The starting design is a 121-residue nanobody that sits against a largely helical face of its target, Mini-ribonuclease 3 from Bacillaceae.

The target sequence is: MKLNEVRQMKSLALAYMGDAIYEVHVRDYLIRHHYAKVNDLHQAAIKYVSAKAQAKVLREWLDSGILDEEELSIVRRGRNAKAGSVPKNTDVMTYRYSTAFEALLGFLYYAKYEQRLQELMQLAINSVEKGRQ

The starting nanobody is: QWQLVESGGGLVQAGGSLRLSCTASGFTSRILLMAWYRQTAGNEREWVAFIYNNGSPGYAKSVKGRFTISRDNAKNTVYLQMNSLKPEDTAVYYCATMAKDSSTGKVRLYWGQGTPVTVSS

Modelled complex:
């Protein structure tokens, strides 16, 4: 896709793809580091991919200023994306932030910003792990 | 002209300690995050630790509890205190920073030249 086409993609479509991309990255990380037995991989992954974890990471990035203007634009659009319903047991703000987190990753994927995508996903995993201690 | 200069590497016995430092100079925008990576021959660079501008640190599982990252913002210097060193910590250690490229507005990761660390058994 051309960059202009990617910039015009709907935030929920970007988030849909970003969710899958981040899940793949997290699963690969968990398998490589002997973090979980196969039967426990789903539960282990939830600690990283849950809406609550994603929202916390995104808030950290916004507070730290590590996102550039293009990335901030995607995040703002993602937070404002209209959803038909908020998932059960998730507050509205947590859902909005997790959608923005995933939309950012989906954007980097389609824009072919592969190095930046990998850097941010690794930083997200690192941030979740520092919070678990 | 930006520079990242690592120092403090060397040869040390298993169980010993080293303190790495990295000084950043010539950056036209604020440094947002500083980090350490390491690389063994034939492998990709592996993240070790990071520290945000506000002092909040993070560590890889393999080094947590043994390594401490800290920064001196006045000197634009990051430190990695490496304690209880193991032979598997042997690698070339690279300093990295996230900073905004003033010409493009993009946040980029900038790399130092690396400092070798050898931990003998």
């Amino acid at each position: 896709m051309k960059l202009n086409e990617v910039r015009q993609m709907k935030s929920l479509a970007l988030a849909y793809m970003g969710d899958a991309i981040y899940e793949v990255h997290v699963r690969d990380y968990l398998i490589r580091h002997h973090y979980a037995k196969v039967n426990d991989l789903h539960q282990a992954a939830i600690k990283y991919v849950s809406a609550k974890a994603q929202a916390k990471v995104l808030r950290e990035w916004l507070d730290s200023g590590i996102l550039d203007e293009e990335e901030l634009s995607i995040v703002r659009r993602g937070r404002n994306a209209k959803a038909g319903s908020v998932p059960k047991n998730t507050d509205v703000m947590t859902y909005r932030y997790s959608t923005a987190f995933e939309a950012l990753l989906g954007f980097l994927y389609y824009a072919k910003y592969e190095q930046r995508l990998q850097e941010l996903m690794q930083l997200a995993i690192n941030s979740v792990e520092k919070g678990r201690q | 002209q930006w520079q990242l200069v690592e120092s403090g590497g060397g040869l040390v016995q298993a169980g010993g300690s080293l303190r790495l430092s990295c000084t950043a100079s010539g950056f036209t925008s604020r440094i947002l995050l500083m980090a350490w990576y390491r690389q063994t021959a034939g492998n990709e660079r592996e993240w070790v630790a990071f520290i945000y501008n506000n002092g909040s640190p993070g560590y890889a599982k393999s080094v947590k509890g043994r390594f401490t990252i800290s920064r001196d913002n006045a000197k634009n210097t990051v430190y990695l205190q490496m304690n209880s060193l193991k032979p598997e910590d042997t690698a070339v250690y690279y300093c990295a920073t996230m900073a905004k490229d003033s010409s493009t507005g993009k946040v980029r990761l900038y790399w130092g030249q690396g400092t070798p660390v050898t931990v003998s058994s």

All structures and binding outcomes here are computed predictions, not assay results. Numbering runs sequentially along each chain, without an antibody scheme.

The nanobody's CDR1 rests on target Gly65, Ile66 and Leu123, CDR2 reaches target Glu60 and Lys130, and CDR3 lies along target Asp68, Glu70, Arg116 and Glu119. The framework also meets the target's C-terminal end. Each round makes replacements in the parent, the best binder design so far.

Methionine 98 to aspartate and glycine 105 to histidine open the run. The methionine grazes target Ile66, Arg116 and Glu119, and the glycine grazes Asp68. Does the binder become less sticky? Yes, it is predicted to be far less sticky. No reliable pose emerges. A new negative charge near target Glu119 may be unwelcome, but either replacement could be responsible.

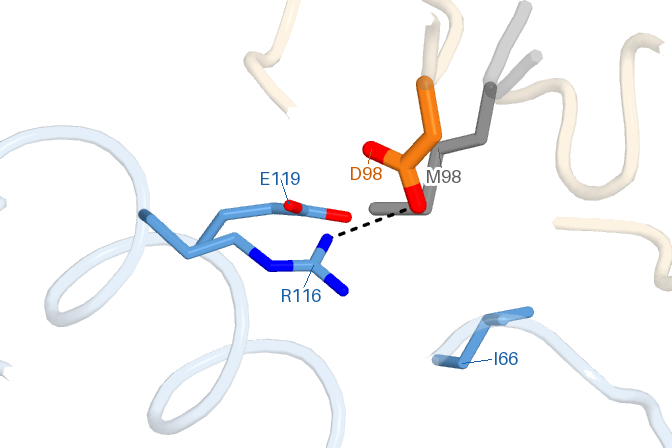
Methionine 98 to aspartate is shown near target Ile66, Arg116 and Glu119, with the old side chain gray, the new one orange and target residues blue. The close-ups each come from a single predicted structure, whose polar contacts are dashed; only those that persist from model to model count as bonds in the text.

Binder Tyr52 hydrogen-bonds to target Glu60 and lies against Ser64 and Ile66. Does tyrosine 52 to histidine make a weaker binder? Yes, a much weaker one in the prediction, with no dependable placement. The smaller ring probably cannot reproduce both the tyrosine's reach and its packing.

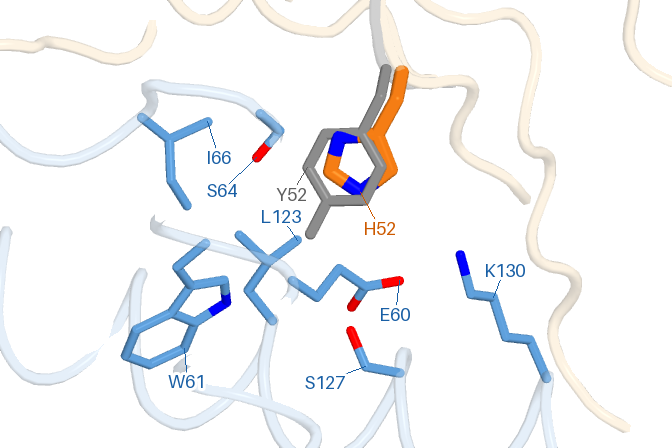
Tyrosine 52 to histidine is shown with target Glu60, Ser64 and Ile66.

Serine 56 to glutamine comes with valine 107 to tryptophan. The serine hydrogen-bonds to target Lys130, while the valine touches target Asp68 and Arg116. What is the expected outcome? Binding is likely to be severely impaired, and the pose is uncertain. Both side chains grow, so crowding at either site is plausible.

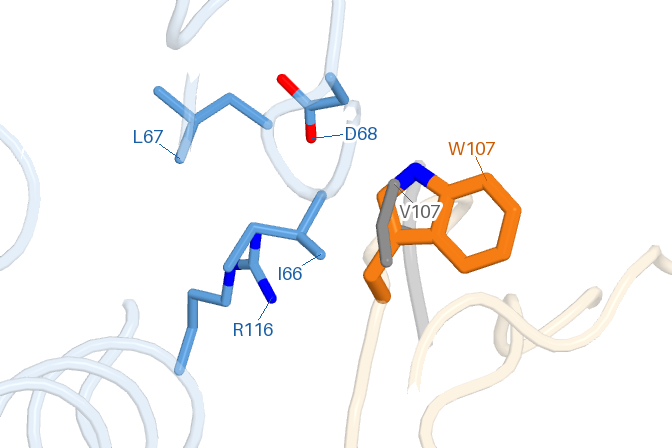
Valine 107 to tryptophan appears beside target Ile66, Asp68 and Arg116.

Binder Leu33 rests on target Leu123, and binder Ser56 bonds to target Lys130. Following leucine 33 to isoleucine and serine 56 to glycine, how does the binder compare? It is predicted to bind comparably, so the parent stays. The isoleucine adds contact with target Ile66, while the glycine gives up the hydrogen bond. New backbone bonds elsewhere, to target Arg116 and Gln133, may offset that loss.

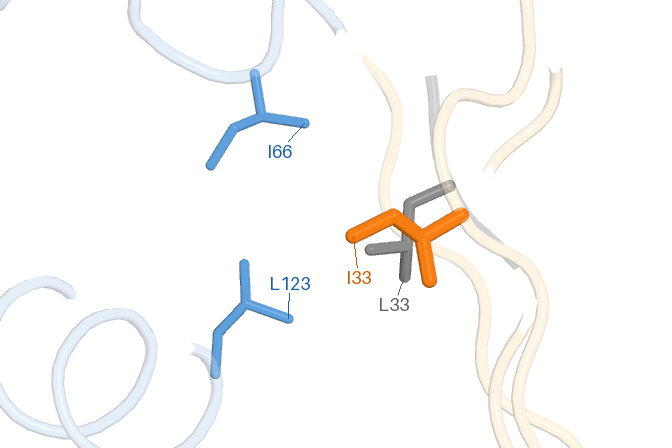
Leucine 33 to isoleucine is drawn with target Ile66 and Leu123.

In CDR1, Leu32 leans on the target loop at Gly65 and Ile66. With leucine 32 to phenylalanine, does the binder become less sticky? Yes, its computed binding falls. The ring keeps the same partners, but target Ile66 loses contact with binder Tyr52 and meets binder Val107, suggesting that the extra bulk shifts the neighboring packing.

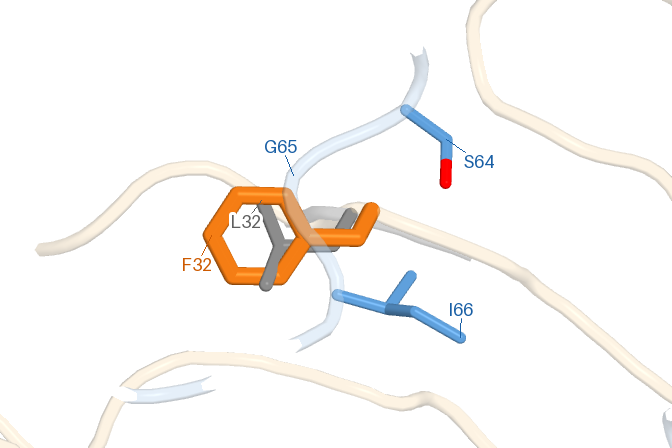
Leucine 32 to phenylalanine is shown against target Ser64, Gly65 and Ile66.

Binder Ser56 hydrogen-bonds to target Lys130, which binder Pro57 only brushes. Do serine 56 to threonine and proline 57 to isoleucine weaken binding? No, they are predicted to strengthen it, and this variant becomes the parent. Both new residues skim Lys130, and the threonine also skims target Glu60. Binder Met98 gains packing against target Leu123 as some framework contacts lapse. These changes do not clearly explain the gain.

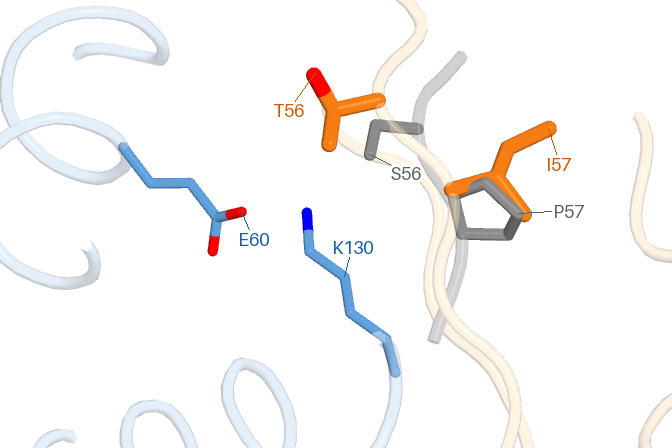
Serine 56 to threonine and proline 57 to isoleucine appear with target Glu60 and Lys130.

In CDR3, Gly105 lightly touches target Asp68, and Lys106 forms a salt bridge with target Glu70. What should we expect from glycine 105 to tyrosine with lysine 106 to tyrosine? Predicted binding is greatly impaired, and no convincing pose appears. Losing a positive charge beside an acidic patch is a likely cost, though losing the flexible glycine may also matter.

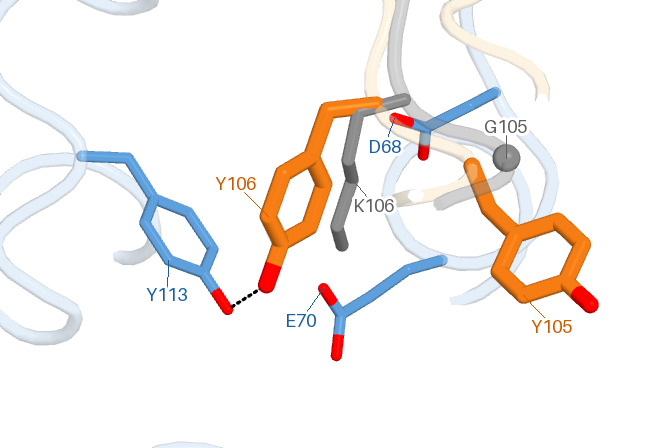
Glycine 105 to tyrosine and lysine 106 to tyrosine are shown near target Asp68, Glu70 and Tyr113.

Binder Phe50 lies against target Asn126 and Lys130. Following phenylalanine 50 to tyrosine, how does binding compare with the parent's? It is modelled as about equal, and the replacement is not kept. The tyrosine touches target Leu123 and Asn126, so either ring seems to suit this helix, with no evident benefit from the hydroxyl.

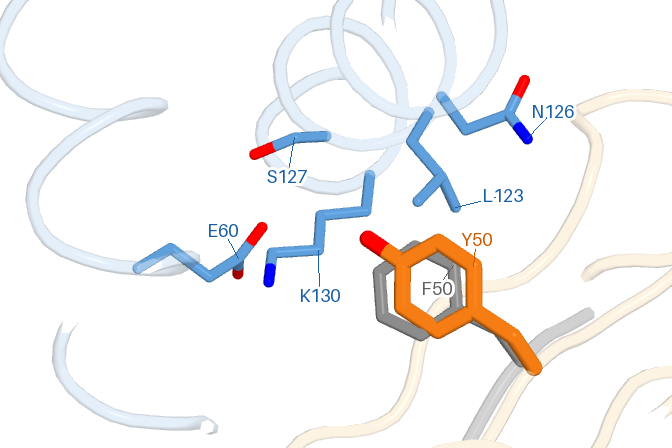
Phenylalanine 50 to tyrosine is drawn beside target Leu123, Asn126 and Lys130.

Binder Leu109 presses against target Glu119. With leucine 109 to alanine, does the binder become less sticky? No, it is predicted to become stickier, and the alanine is carried forward. It still touches Glu119, while new hydrogen bonds join binder Tyr37 to target Asn126 and binder Asn54 to the backbone of target Asp63. A smaller side chain may let this particular parent settle differently.

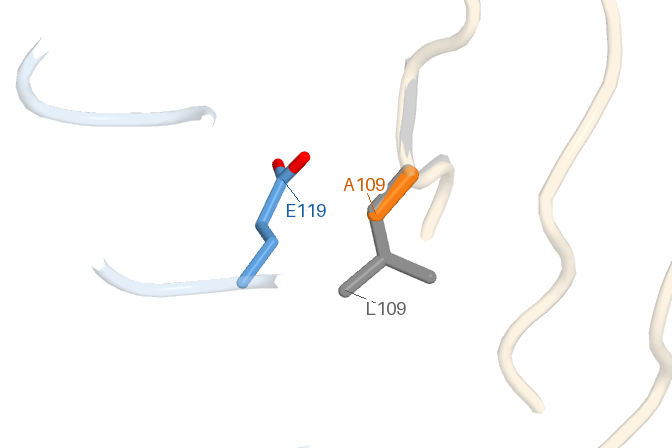
Leucine 109 to alanine is shown with target Glu119.

This round combines isoleucine 57 to proline, valine 107 to tyrosine and alanine 109 to leucine. The isoleucine grazes target Lys130, and the alanine touches target Glu119. The valine contacts target Asp68 and Arg116, bonding to the latter through its backbone. Does the combination make a weaker binder? No, a stronger one by prediction, and it becomes the parent.

Binder Tyr107 rests on target Asp68, and binder Leu109 both touches target Glu119 and makes a backbone hydrogen bond to it. Binder Lys106 gains salt bridges to target Asp68 and Glu71, plus packing against Tyr113. Although some contacts elsewhere are lost, CDR3 appears better seated on the acidic patch. Positions 57 and 109 are back to their starting residues, but the round does not isolate the tyrosine's contribution.

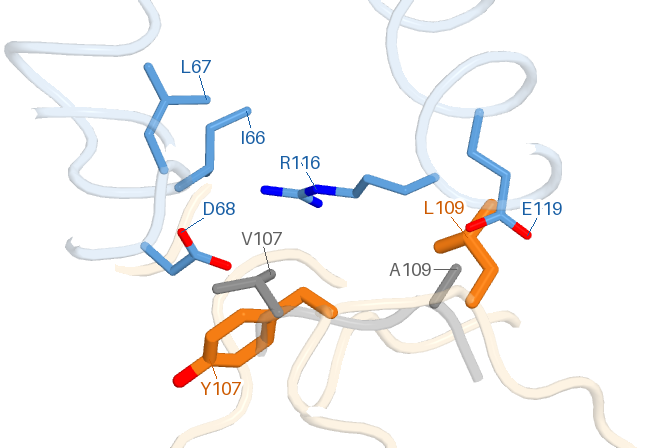
Valine 107 to tyrosine and alanine 109 to leucine appear with target Asp68, Arg116 and Glu119.

Binder Lys106 now pairs with target Asp68, Glu70 and Glu71 and lies against Tyr113. What is the expected result of lysine 106 to phenylalanine? Binding is likely to be far poorer, with no trustworthy pose. A neutral ring cannot form those salt bridges, which points to the charge as important.

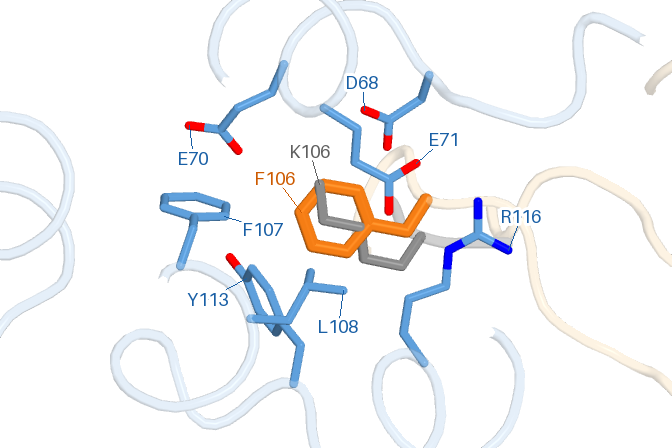
Lysine 106 to phenylalanine is shown among target Asp68, Glu70, Glu71 and Tyr113.

Binder Gly58 just reaches target Lys130, and binder Tyr107 sits on target Asp68. Following glycine 58 to asparagine and tyrosine 107 to valine, how does the binder compare? It is predicted to bind far worse. The asparagine meets Lys130, and the valine meets Asp68 and target Arg116. However, binder Phe50 loses target Ser127 and Lys130, and binder Lys106 loses its bridge to Asp68. Each replacement may disturb a neighbor.

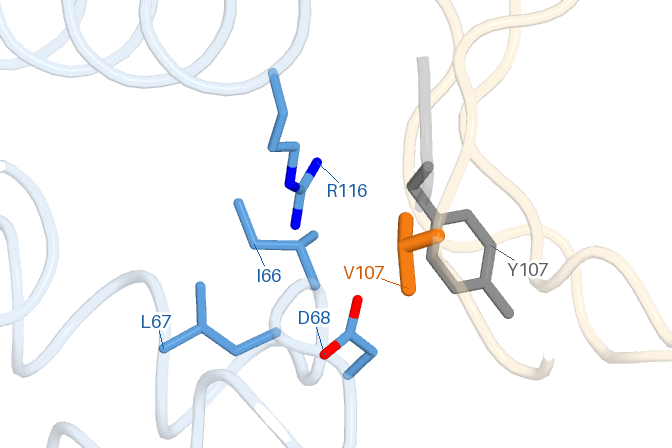
Tyrosine 107 to valine is drawn near target Ile66, Asp68 and Arg116.

Asparagine 54 to proline, lysine 106 to glutamate and arginine 108 to histidine come together. On the target, the asparagine brushes Asp63 and Ser64, the lysine bridges the acidic patch, and the arginine touches Gln115. Does the binder become less sticky? Yes, far less in the calculation, which finds no settled pose. Glutamate probably repels the patch, although the other replacements may contribute.

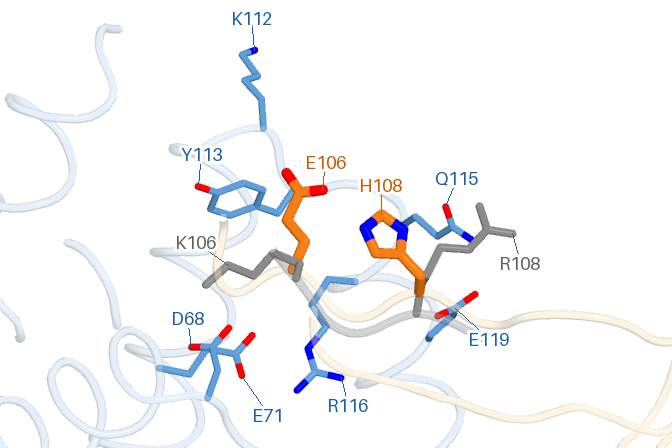
Lysine 106 to glutamate and arginine 108 to histidine are laid onto the parent's pose near target Asp68, Glu71 and Gln115.

Binder Arg108 lies against target Gln115. Does arginine 108 to threonine, on its own, weaken the binder? Yes, predicted binding drops sharply, and the placement becomes unreliable. That contact alone hardly explains so large a loss. Arginine's length, or its positive charge near an acidic surface, may be what counts.

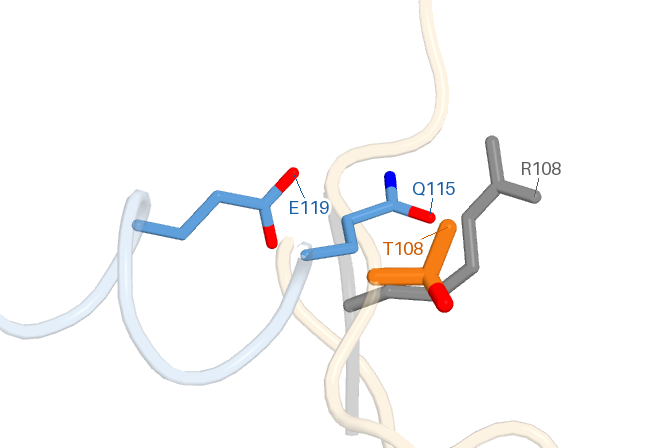
Arginine 108 to threonine is overlaid on the parent's pose beside target Gln115 and Glu119.

Binder Tyr52 bonds to target Glu60 and touches Ser64 and Ile66, while binder Leu109 holds target Glu119 through packing and a backbone bond. What outcome is expected from tyrosine 52 to leucine with leucine 109 to histidine? Binding is likely to be heavily impaired, and no clear pose forms. Leucine cannot supply the tyrosine's hydrogen bond, a plausible cause, though the histidine's share is unknown.

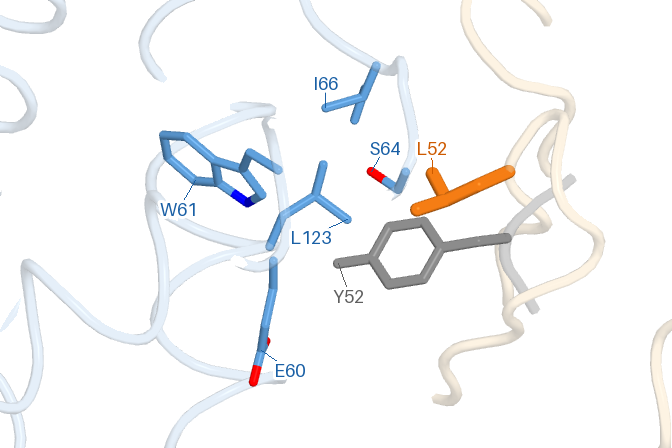
Tyrosine 52 to leucine appears with target Glu60, Ser64 and Ile66.

Binder Phe50 covers target Leu123, Asn126, Ser127 and Lys130, close to where binder Tyr52 bonds to target Glu60. Following phenylalanine 50 to aspartate and tyrosine 52 to arginine, how does binding compare? It is computed to be far worse, without a credible pose. Arginine could in principle pair with Glu60, but charges seem a poor substitute for these aromatic surfaces.

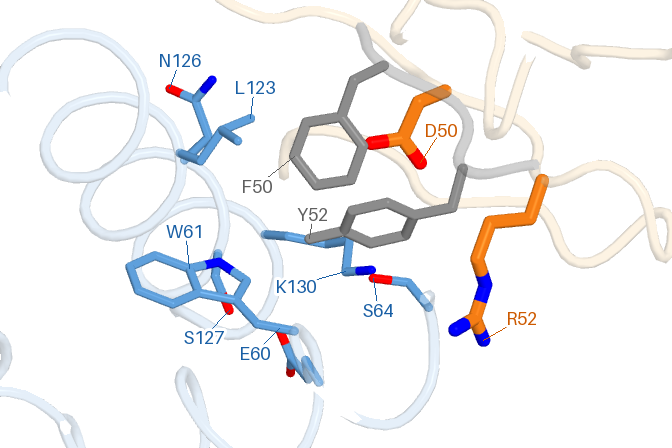
Phenylalanine 50 to aspartate and tyrosine 52 to arginine are shown with target Glu60, Leu123, Asn126 and Lys130.

Proline 57 to leucine is joined by aspartate 101 to serine and serine 102 to tyrosine. The proline grazes target Lys130, and the others have no consistent target contact. Does the binder become less sticky? Yes, it is predicted to be much less sticky, with its position unresolved. The contacts do not explain this, though altered loop shape might.

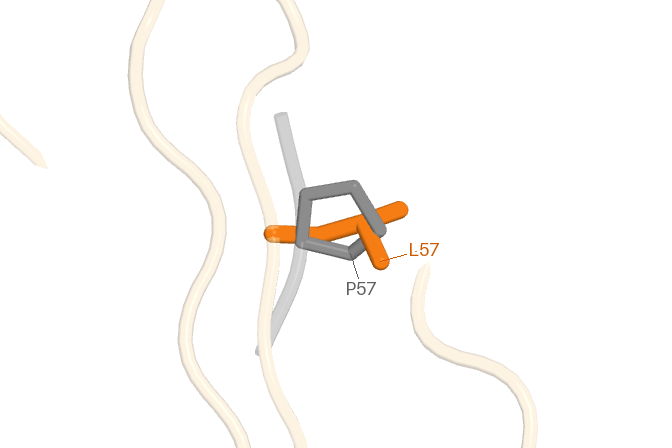
Proline 57 to leucine is laid onto the parent's pose, with no target residue close enough to draw.

In the current parent, Leu109 packs against target Glu119 and bonds to it through the backbone. Does leucine 109 to alanine make this binder weaker? Yes, far weaker by prediction, so the leucine stays. Alanine keeps the bond but loses the packing. The same replacement helps the earlier parent carrying Ile57 and Val107, where alanine retains that packing, so its effect probably depends on how the surrounding loop sits.

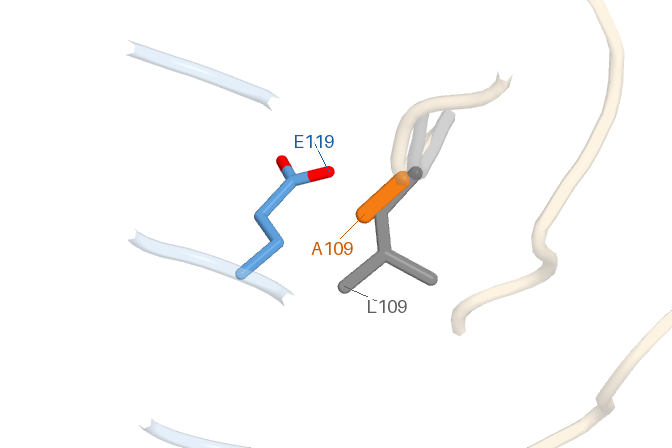
Leucine 109 to alanine is drawn beside target Glu119.

The best design overall comes from the tenth round and is predicted to bind far better than the start, with a confidently modelled interface. Its only net replacements are serine 56 to threonine and valine 107 to tyrosine.

Its sequence is: QWQLVESGGGLVQAGGSLRLSCTASGFTSRILLMAWYRQTAGNEREWVAFIYNNGTPGYAKSVKGRFTISRDNAKNTVYLQMNSLKPEDTAVYYCATMAKDSSTGKYRLYWGQGTPVTVSS

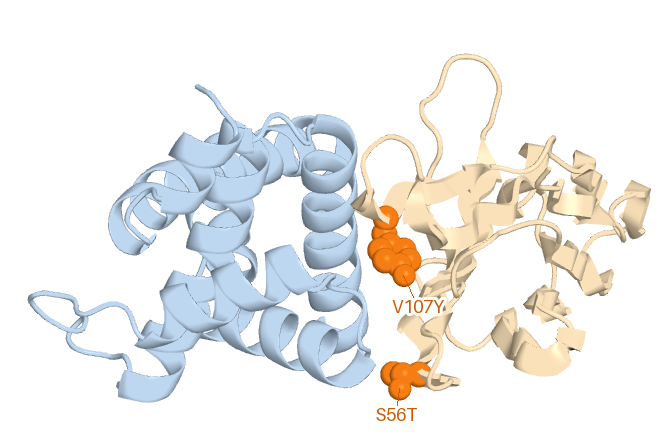
The final complex shows the target in pale blue and the binder in pale orange, with side chains that differ from the start as orange spheres.

Against this target, the predictions favor aromatic packing from CDR2 and positive charge from CDR3. Binder position 50 suits phenylalanine, or tyrosine in the one parent tested, against the target helix bearing Leu123 and Asn126. Position 52 favors tyrosine, which both packs and hydrogen-bonds to target Glu60. In CDR1, aliphatic side chains at 32 and 33 suit target Ile66 and Leu123.

In CDR3, the favored arrangement has Lys106 facing target Asp68, Glu70 and Glu71, Tyr107 on target Asp68, Arg108 beside target Gln115 and, with those neighbors, Leu109 against target Glu119. The predictions argue against removing the positive charge at 106 or 108, replacing Tyr52, or enlarging Leu32 to phenylalanine. They also caution against assuming that a replacement which helps one parent will help another.